The target, a TonB family protein from Sphingomonadaceae: MPEQSDVVPVQAPDDKKASALAAYQSQIWARIAARKPVGLHLSGVAMVRFVVGREGELVSVELSSSSGNTALDRLALRTVRNASPFAAPPMYVERDQLIFTIPFSFH

The starting design, an 86-residue minibinder: DDDAMNLIRRFLEYLARNPAVYNSRKLRKLIRKINKAAKEFLEIARRVRRKKEPSEKERRKYKRISDRLQILIVDFFMEAQEEANQ

Backbone model:
């Protein structure tokens, strides 16, 4: 059982770290998407920047770019807040990797 | 491309299909605010659509009224979804 992990440990941890980060990002996006109201259609795209803490808490959330529609901007920020808290990030993920910017649109 | 009109239509459809929203004091307050804001929006939208070149003041009033209505409707849907998940 332990034979293969000990033979190439450097390569295996780096691959698992990249996969863990990608999986975590997917969990974040899926949780946020699940909080979006169904059936709304609004023009524009808001860019939201947010920071996740080591225990999955939402440290901060702000617009990095307005959609040009105040209702969409408000909805985007509230959706991220309502998706928090998130799952705790994997141990390999560093603090500067827990800063996310995502687009919000409703079409 | 008229976001406010699309939101009004979606809001009315939701009320018709979800009468339980009237059990919530928060949602009833939002419905009353939306009804008032929607009336104001429809009045100014008709005036602005009839003119070839509405004034800058009229365009700004239209945007303020439209923005307020849209904010109220999205707040309604966010609150309704949050209460449904309880």
């Amino acid at each position: 059982m332990p034979e293969q992990s000990d033979v190439v440990p450097v390569q295996a941890p780096d691959d698992k770290k990249a996969s863990a980060l990608a999986a975590y990002q997917s969990q974040i996006w899926a949780r946020i998407a699940a909080r979006k109201p169904v059936g709304l259609h609004l023009s524009g795209v808001a860019m939201v920047r947010f920071v996740v803490g080591r225990e999955g808490e939402l440290v901060s959330v702000e617009l990095s770019s307005s959609s040009g529609n105040t209702a969409l901007d408000r909805l985007a920020l509230r959706t991220v807040r309502n998706a928090s808290p998130f799952a705790a990030p994997p141990m390999y993920v560093e603090r500067d990797q827990l800063i996310f910017t995502i687009p919000f649109s409703f079409h | 491309d008229d976001d406010a009109m699309n939101l009004i239509r979606r809001f009315l459809e939701y009320l018709a299909r979800n009468p339980a929203v009237y059990n919530s004091r928060k949602l009833r307050k939002l419905i009353r605010k939306i009804n008032k804001a929607a009336k104001e929006f429809l009045e100014i939208a008709r005036r602005v659509r009839r003119k070839k070149e509405p004034s800058e003041k009229e365009r700004r009033k239209y945007k303020r009224i439209s923005d307020r209505l849209q904010i109220l409707i999205v707040d309604f849907f966010m609150e309704a979804q949050e209460e449904a998940n309880q």

The site on the target combined a loop from Pro37 to Ser43, offering leucines and exposed backbone, with Asn69 and the following helix, which carried Leu75 near the positively charged Arg74 and Arg78. The binder's first helix met the loop, while its fourth ran along the target helix and reached across to Arg35. All structures and outcomes described here were computed, and none was measured in an experiment.

The first mutant, D3P+E83R, ranked worse than the start. Binder Asp3 had packed against target Leu42 and hydrogen-bonded to Ser43 and Asn69, whereas proline, with no polar side chain, only grazed Asn69. Binder position 83 made no lasting contact before or after, so the proline was the likelier cause.

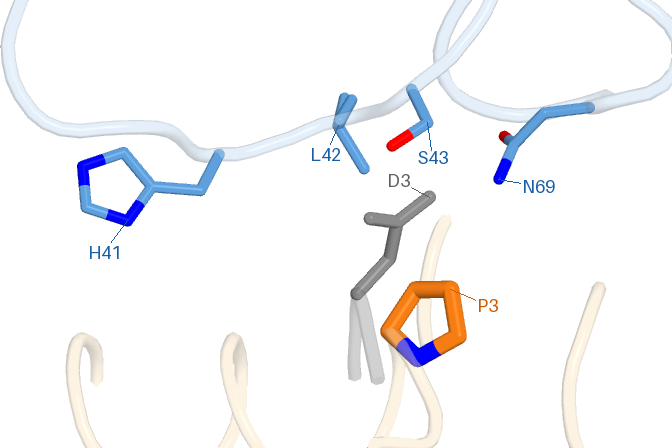
D3P beside target Leu42, Ser43 and Asn69, with the old side chain gray, the new one orange and target residues blue. Each close-up shows one of several predicted models, with close polar atoms joined by dashes; some don't hold up in repeat predictions, and the text doesn't count them.

With D3E+Q70E+E82K, predicted affinity decreased sharply. The model could no longer place the binder reliably. Binder Glu82 had formed a salt bridge with target Arg78, which lysine could repel, but both of the binder's hydrogen-bond partners for target Asn69 had changed too.

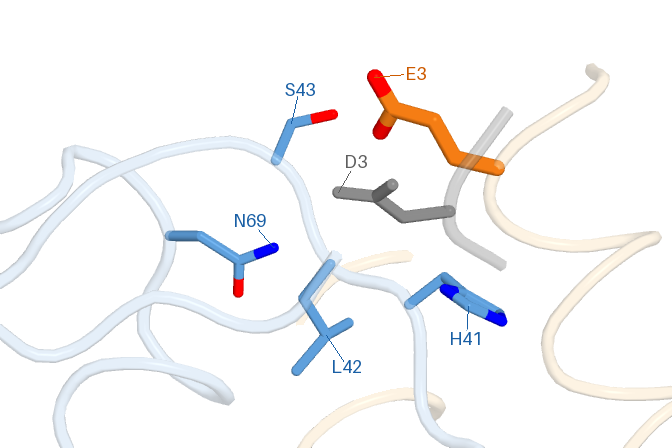
D3E, overlaid on the earlier design's pose, near target Leu42, Ser43 and Asn69.

D3L+Q70T sent computed binding far down, leaving no dependable pose. Leucine could not reproduce the side-chain hydrogen bonds of binder Asp3, and threonine may have been too short to reach target Asn69 as binder Gln70 had.

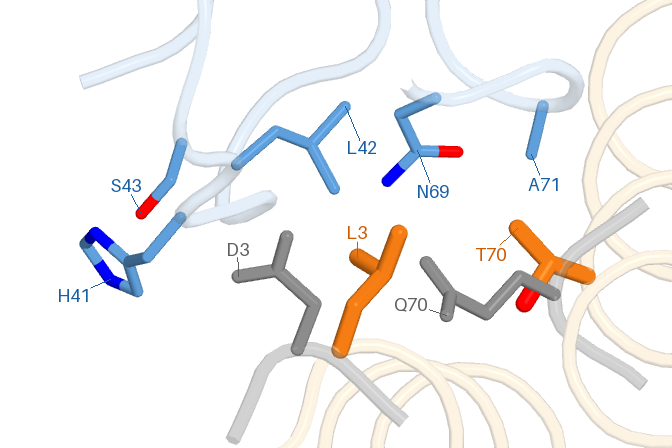
D3L and Q70T with target Leu42, Ser43, Asn69 and Ala71.

L7H+R10F was much less likely to bind, by the model. Binder Leu7 had rested on target Leu40 and Leu42, and Arg10 had hydrogen-bonded to the target's Val38 backbone. The mutant's placement was uncertain, but histidine presumably suited the leucines poorly, and a phenyl ring could not make that bond.

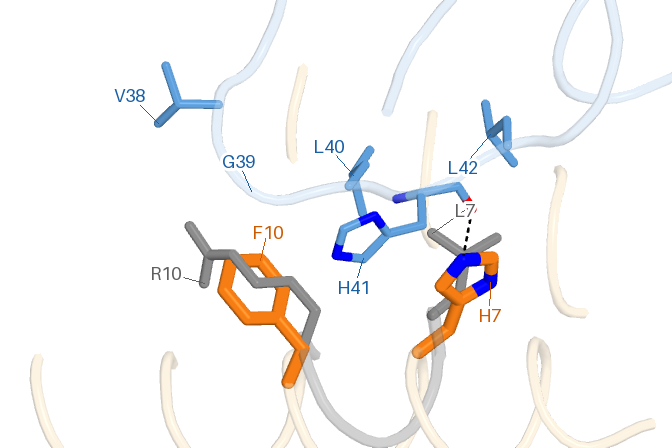
L7H and R10F along target Val38 to Leu42.

For F77L+E82Q, predicted binding was essentially unchanged. The smaller leucine only brushed target Leu40, and glutamine replaced the salt bridge to target Arg78 with a hydrogen bond. Binder Asn6 meanwhile picked up target His41, perhaps compensating. Neither mutation was kept.

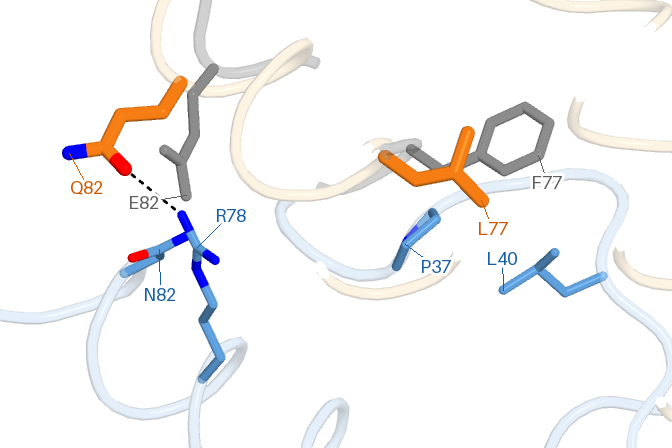
F77L and E82Q with target Pro37, Leu40, Arg78 and Asn82.

R10I+D75L ranked far worse, with no credible complex to inspect. Binder Asp75 had paired with both target Arg74 and Arg78. The two hydrophobic replacements could supply neither those salt bridges nor the bond to target Val38, which plausibly explained the drop.

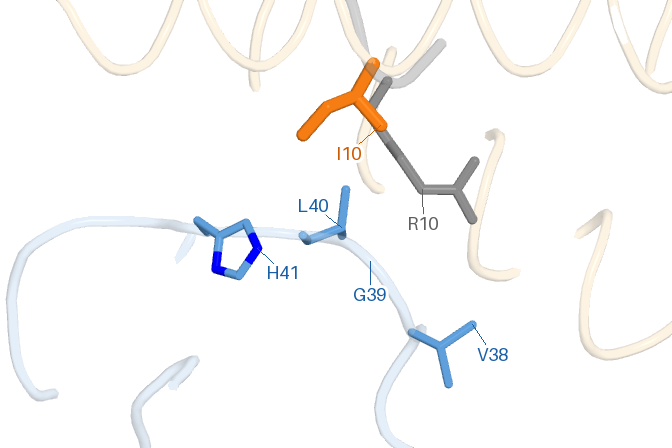
R10I next to target Val38 to His41.

After D3W+E82Y, predicted binding was greatly reduced, and the binder's position was unresolved. Bulky aromatics had replaced acids at opposite ends of the interface, probably disturbing the polar contacts with target Ser43 at one end and Arg78 at the other.

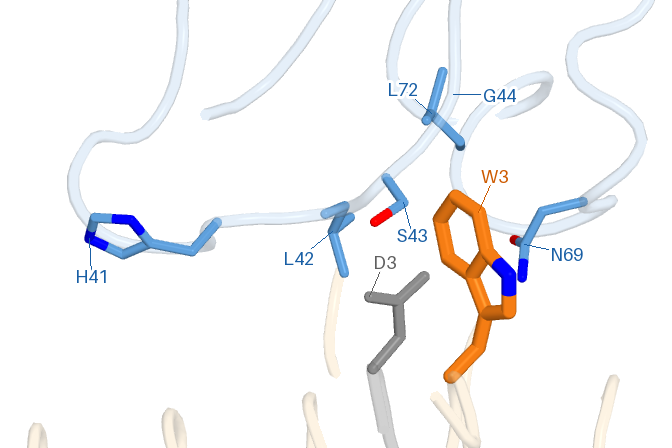
D3W among target Leu42, Ser43, Asn69 and Leu72.

R10M+F77Q+M78Q brought a large decrease in predicted affinity. Binder Phe77 had covered target Leu40, while Met78 lay against target Pro37, Leu75 and Arg78. Two glutamines likely made this patch too polar, though without a trustworthy pose, and with position 10 also altered, the cause stayed open.

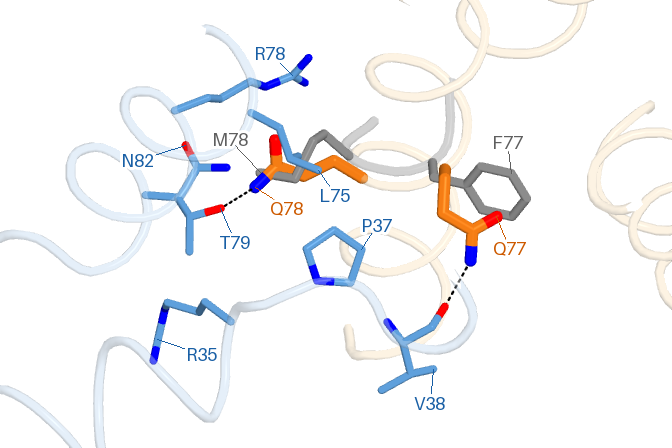
F77Q and M78Q facing target Pro37, Leu75 and Arg78.

With R10Q+N85R, computed binding went up, and this became the best design so far. Binder Gln10 traded the bond to target Val38 for packing against His41 and a hydrogen bond to its backbone, while binder Gln81 took over the Val38 backbone. Arg85, unlike the asparagine before it, lay against target Arg35 despite their like charges. Either mutation could have contributed.

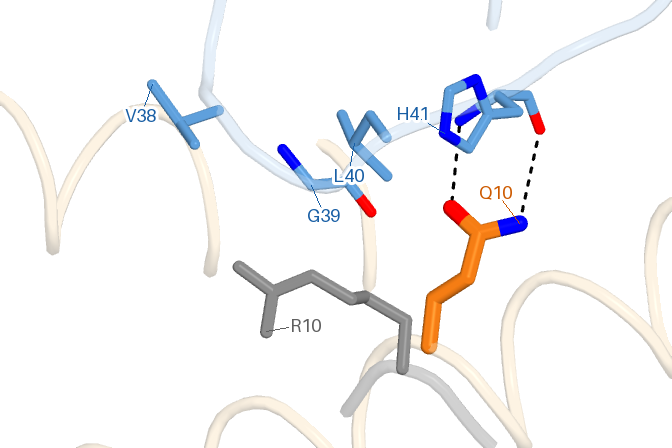
R10Q alongside target Val38 to His41.

On that background, D75A+F77L reduced predicted binding. Alanine gave up the salt bridges to target Arg74 and Arg78, and leucine again scarcely reached target Leu40. Since F77L had been tolerated in another pairing, the missing charge was the stronger suspect.

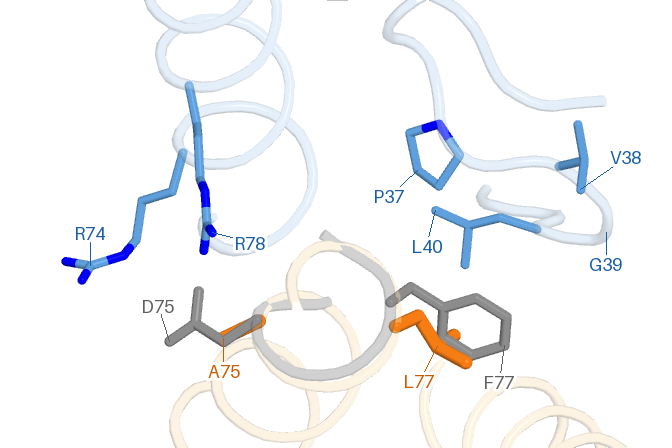
D75A and F77L with target Leu40, Arg74 and Arg78.

D3N+M78D ranked far worse than the best design so far. Binder Asn3 kept the bond to the target's Ser43 backbone but lost those to the Ser43 and Asn69 side chains. Binder Asp78 gained a salt bridge to target Arg78 but lost methionine's packing against Pro37 and Leu75. An extra ion pair apparently could not repay those losses.

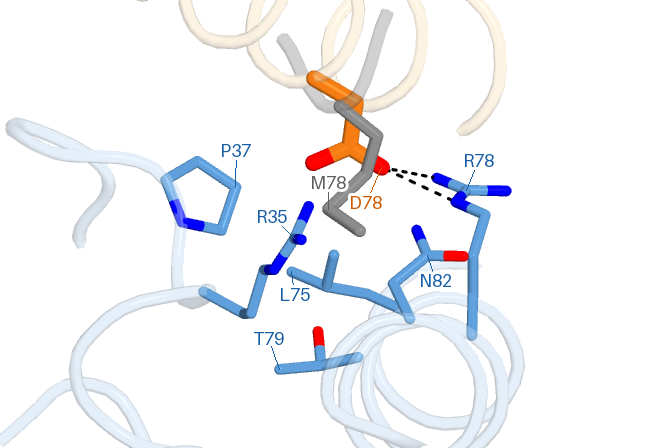
M78D near target Pro37, Leu75 and Arg78.

N6D+K26L increased predicted affinity, and both mutations were carried forward. Neither position had held a steady contact before. Afterwards binder Asp6 merely skimmed target His41, and Leu26, in the third helix, stayed out of the interface, so the contacts did not explain the gain.

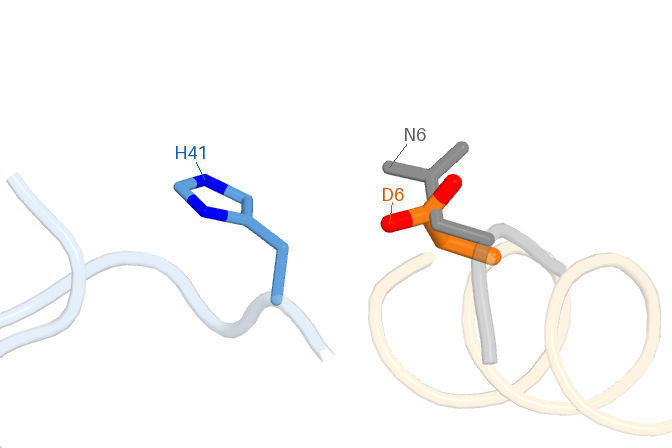
N6D and target His41.

Next came D67T+M78V+E83R, which improved predicted binding and became the best design so far. Binder Thr67 settled against target Thr70, which aspartate had hardly reached. The shorter Val78 kept contact with target Arg78 but let go of Pro37 and Leu75, and Arg83 found no steady partner. Elsewhere, binder Asp3 regained contacts with target Leu42 and Ser43, while Gln10 stopped packing against target His41. Methionine's reach was evidently dispensable here, although no single mutation could be credited.

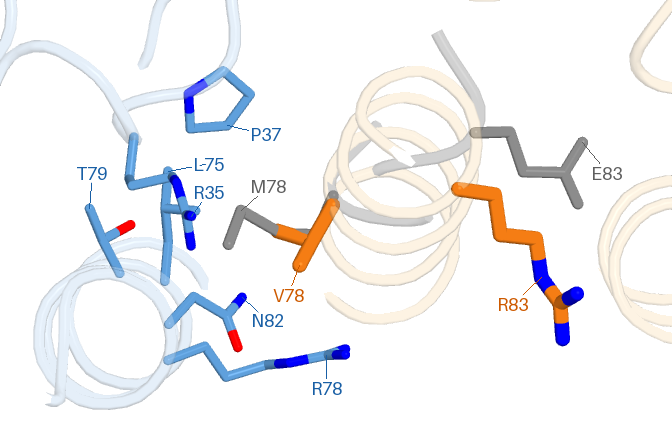
M78V and E83R with target Arg35, Pro37, Leu75 and Arg78.

Q10E+K63E+F77R made the design far less likely to bind, by the model. Binder Glu10 added contacts with target His41, and Glu63 lost a marginal one with target Gly68. Arg77 still touched target Leu40 and now bonded to the Val38 backbone, while binder Gln81 lost its hold on both Pro37 and Val38. Arginine may have displaced that glutamine while putting charge into a hydrophobic patch, though the two new acids could also have mattered.

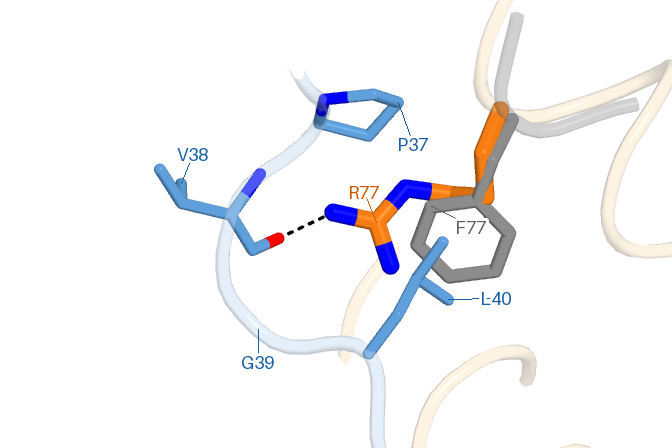
F77R beside target Pro37 to Leu40.

For Q10R+Q81M, computed binding went down. Restoring binder Arg10 moved its hydrogen bond from the target's His41 backbone back to Val38. Met81 still lay on target Pro37 but lacked glutamine's bond to Val38. This suggested that two glutamines, holding the loop backbone at separate points, were the better arrangement.

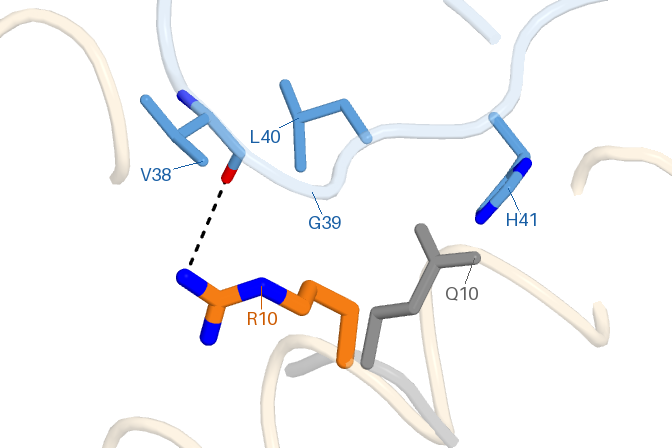
Q10R with target Val38 to His41.

V74F+E82H+R85Q decreased predicted affinity steeply, and no convincing pose emerged. Binder Val74 had sat against target Leu75, where phenylalanine may have been too large. The other mutations replaced two partners of target Arg35, including binder Glu82, which by then formed its salt bridge there.

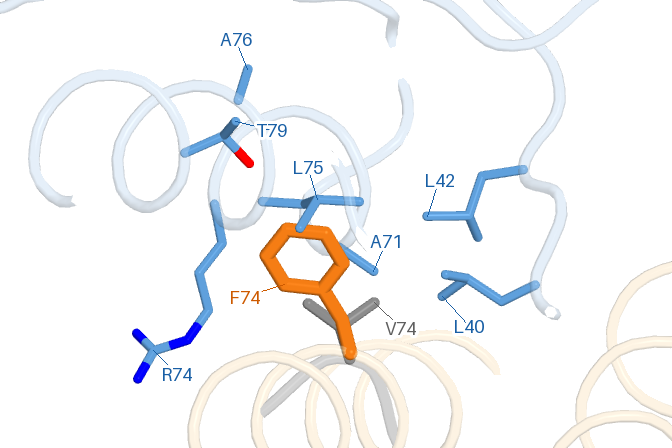
V74F, superimposed on the earlier design's pose, among target Leu40, Leu42, Ala71 and Leu75.

V74S+Q81H ranked far worse, and the model could not settle on a complex. Serine would offer target Leu75 little hydrophobic surface, and the stiffer histidine might miss glutamine's bond to target Val38, but the two effects could not be separated.

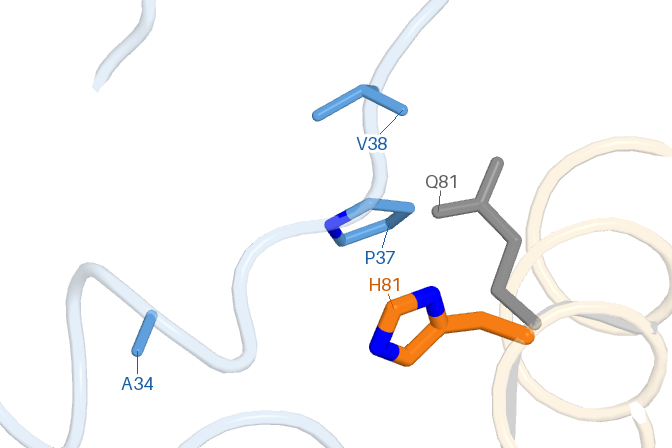
Q81H, placed on the earlier design's pose, near target Ala34, Pro37 and Val38.

The best design overall carried N6D+R10Q+K26L+D67T+M78V+E83R+N85R, ranked far better than the start and had a confidently predicted interface. Its sequence was: DDDAMDLIRQFLEYLARNPAVYNSRLLRKLIRKINKAAKEFLEIARRVRRKKEPSEKERRKYKRISTRLQILIVDFFVEAQERARQ

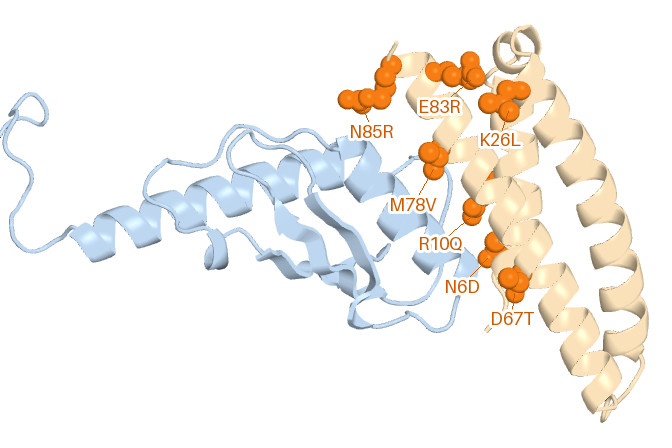
The whole final complex, with the target pale blue, the binder pale orange and side chains that differ from the start as orange spheres.

Taken together, the predictions favored a binder that held the target loop with hydrogen bonds: Asp3 to target Ser43, Gln10 to the His41 backbone and Gln81 to the Val38 backbone, with Gln70 bonding to nearby target Asn69. Between these they favored hydrophobic side chains, with binder Leu7 and Phe77 on target Leu40, a compact Val74 on target Leu75, and a nonpolar residue such as valine at binder position 78. The target's arginines were met by acids, binder Asp75 and Glu79 at the Arg74 and Arg78 pair and Glu82 at Arg35, while binder Thr67 and Arg85 added packing at the edges.

Because mutations always came in groups, the warnings were inferences. Designs fared worse in the model when they replaced binder Asp3, removed the charge of Asp75, put a bulky or polar residue in place of Val74, or brought polar or charged side chains to binder positions 7, 77 and 78.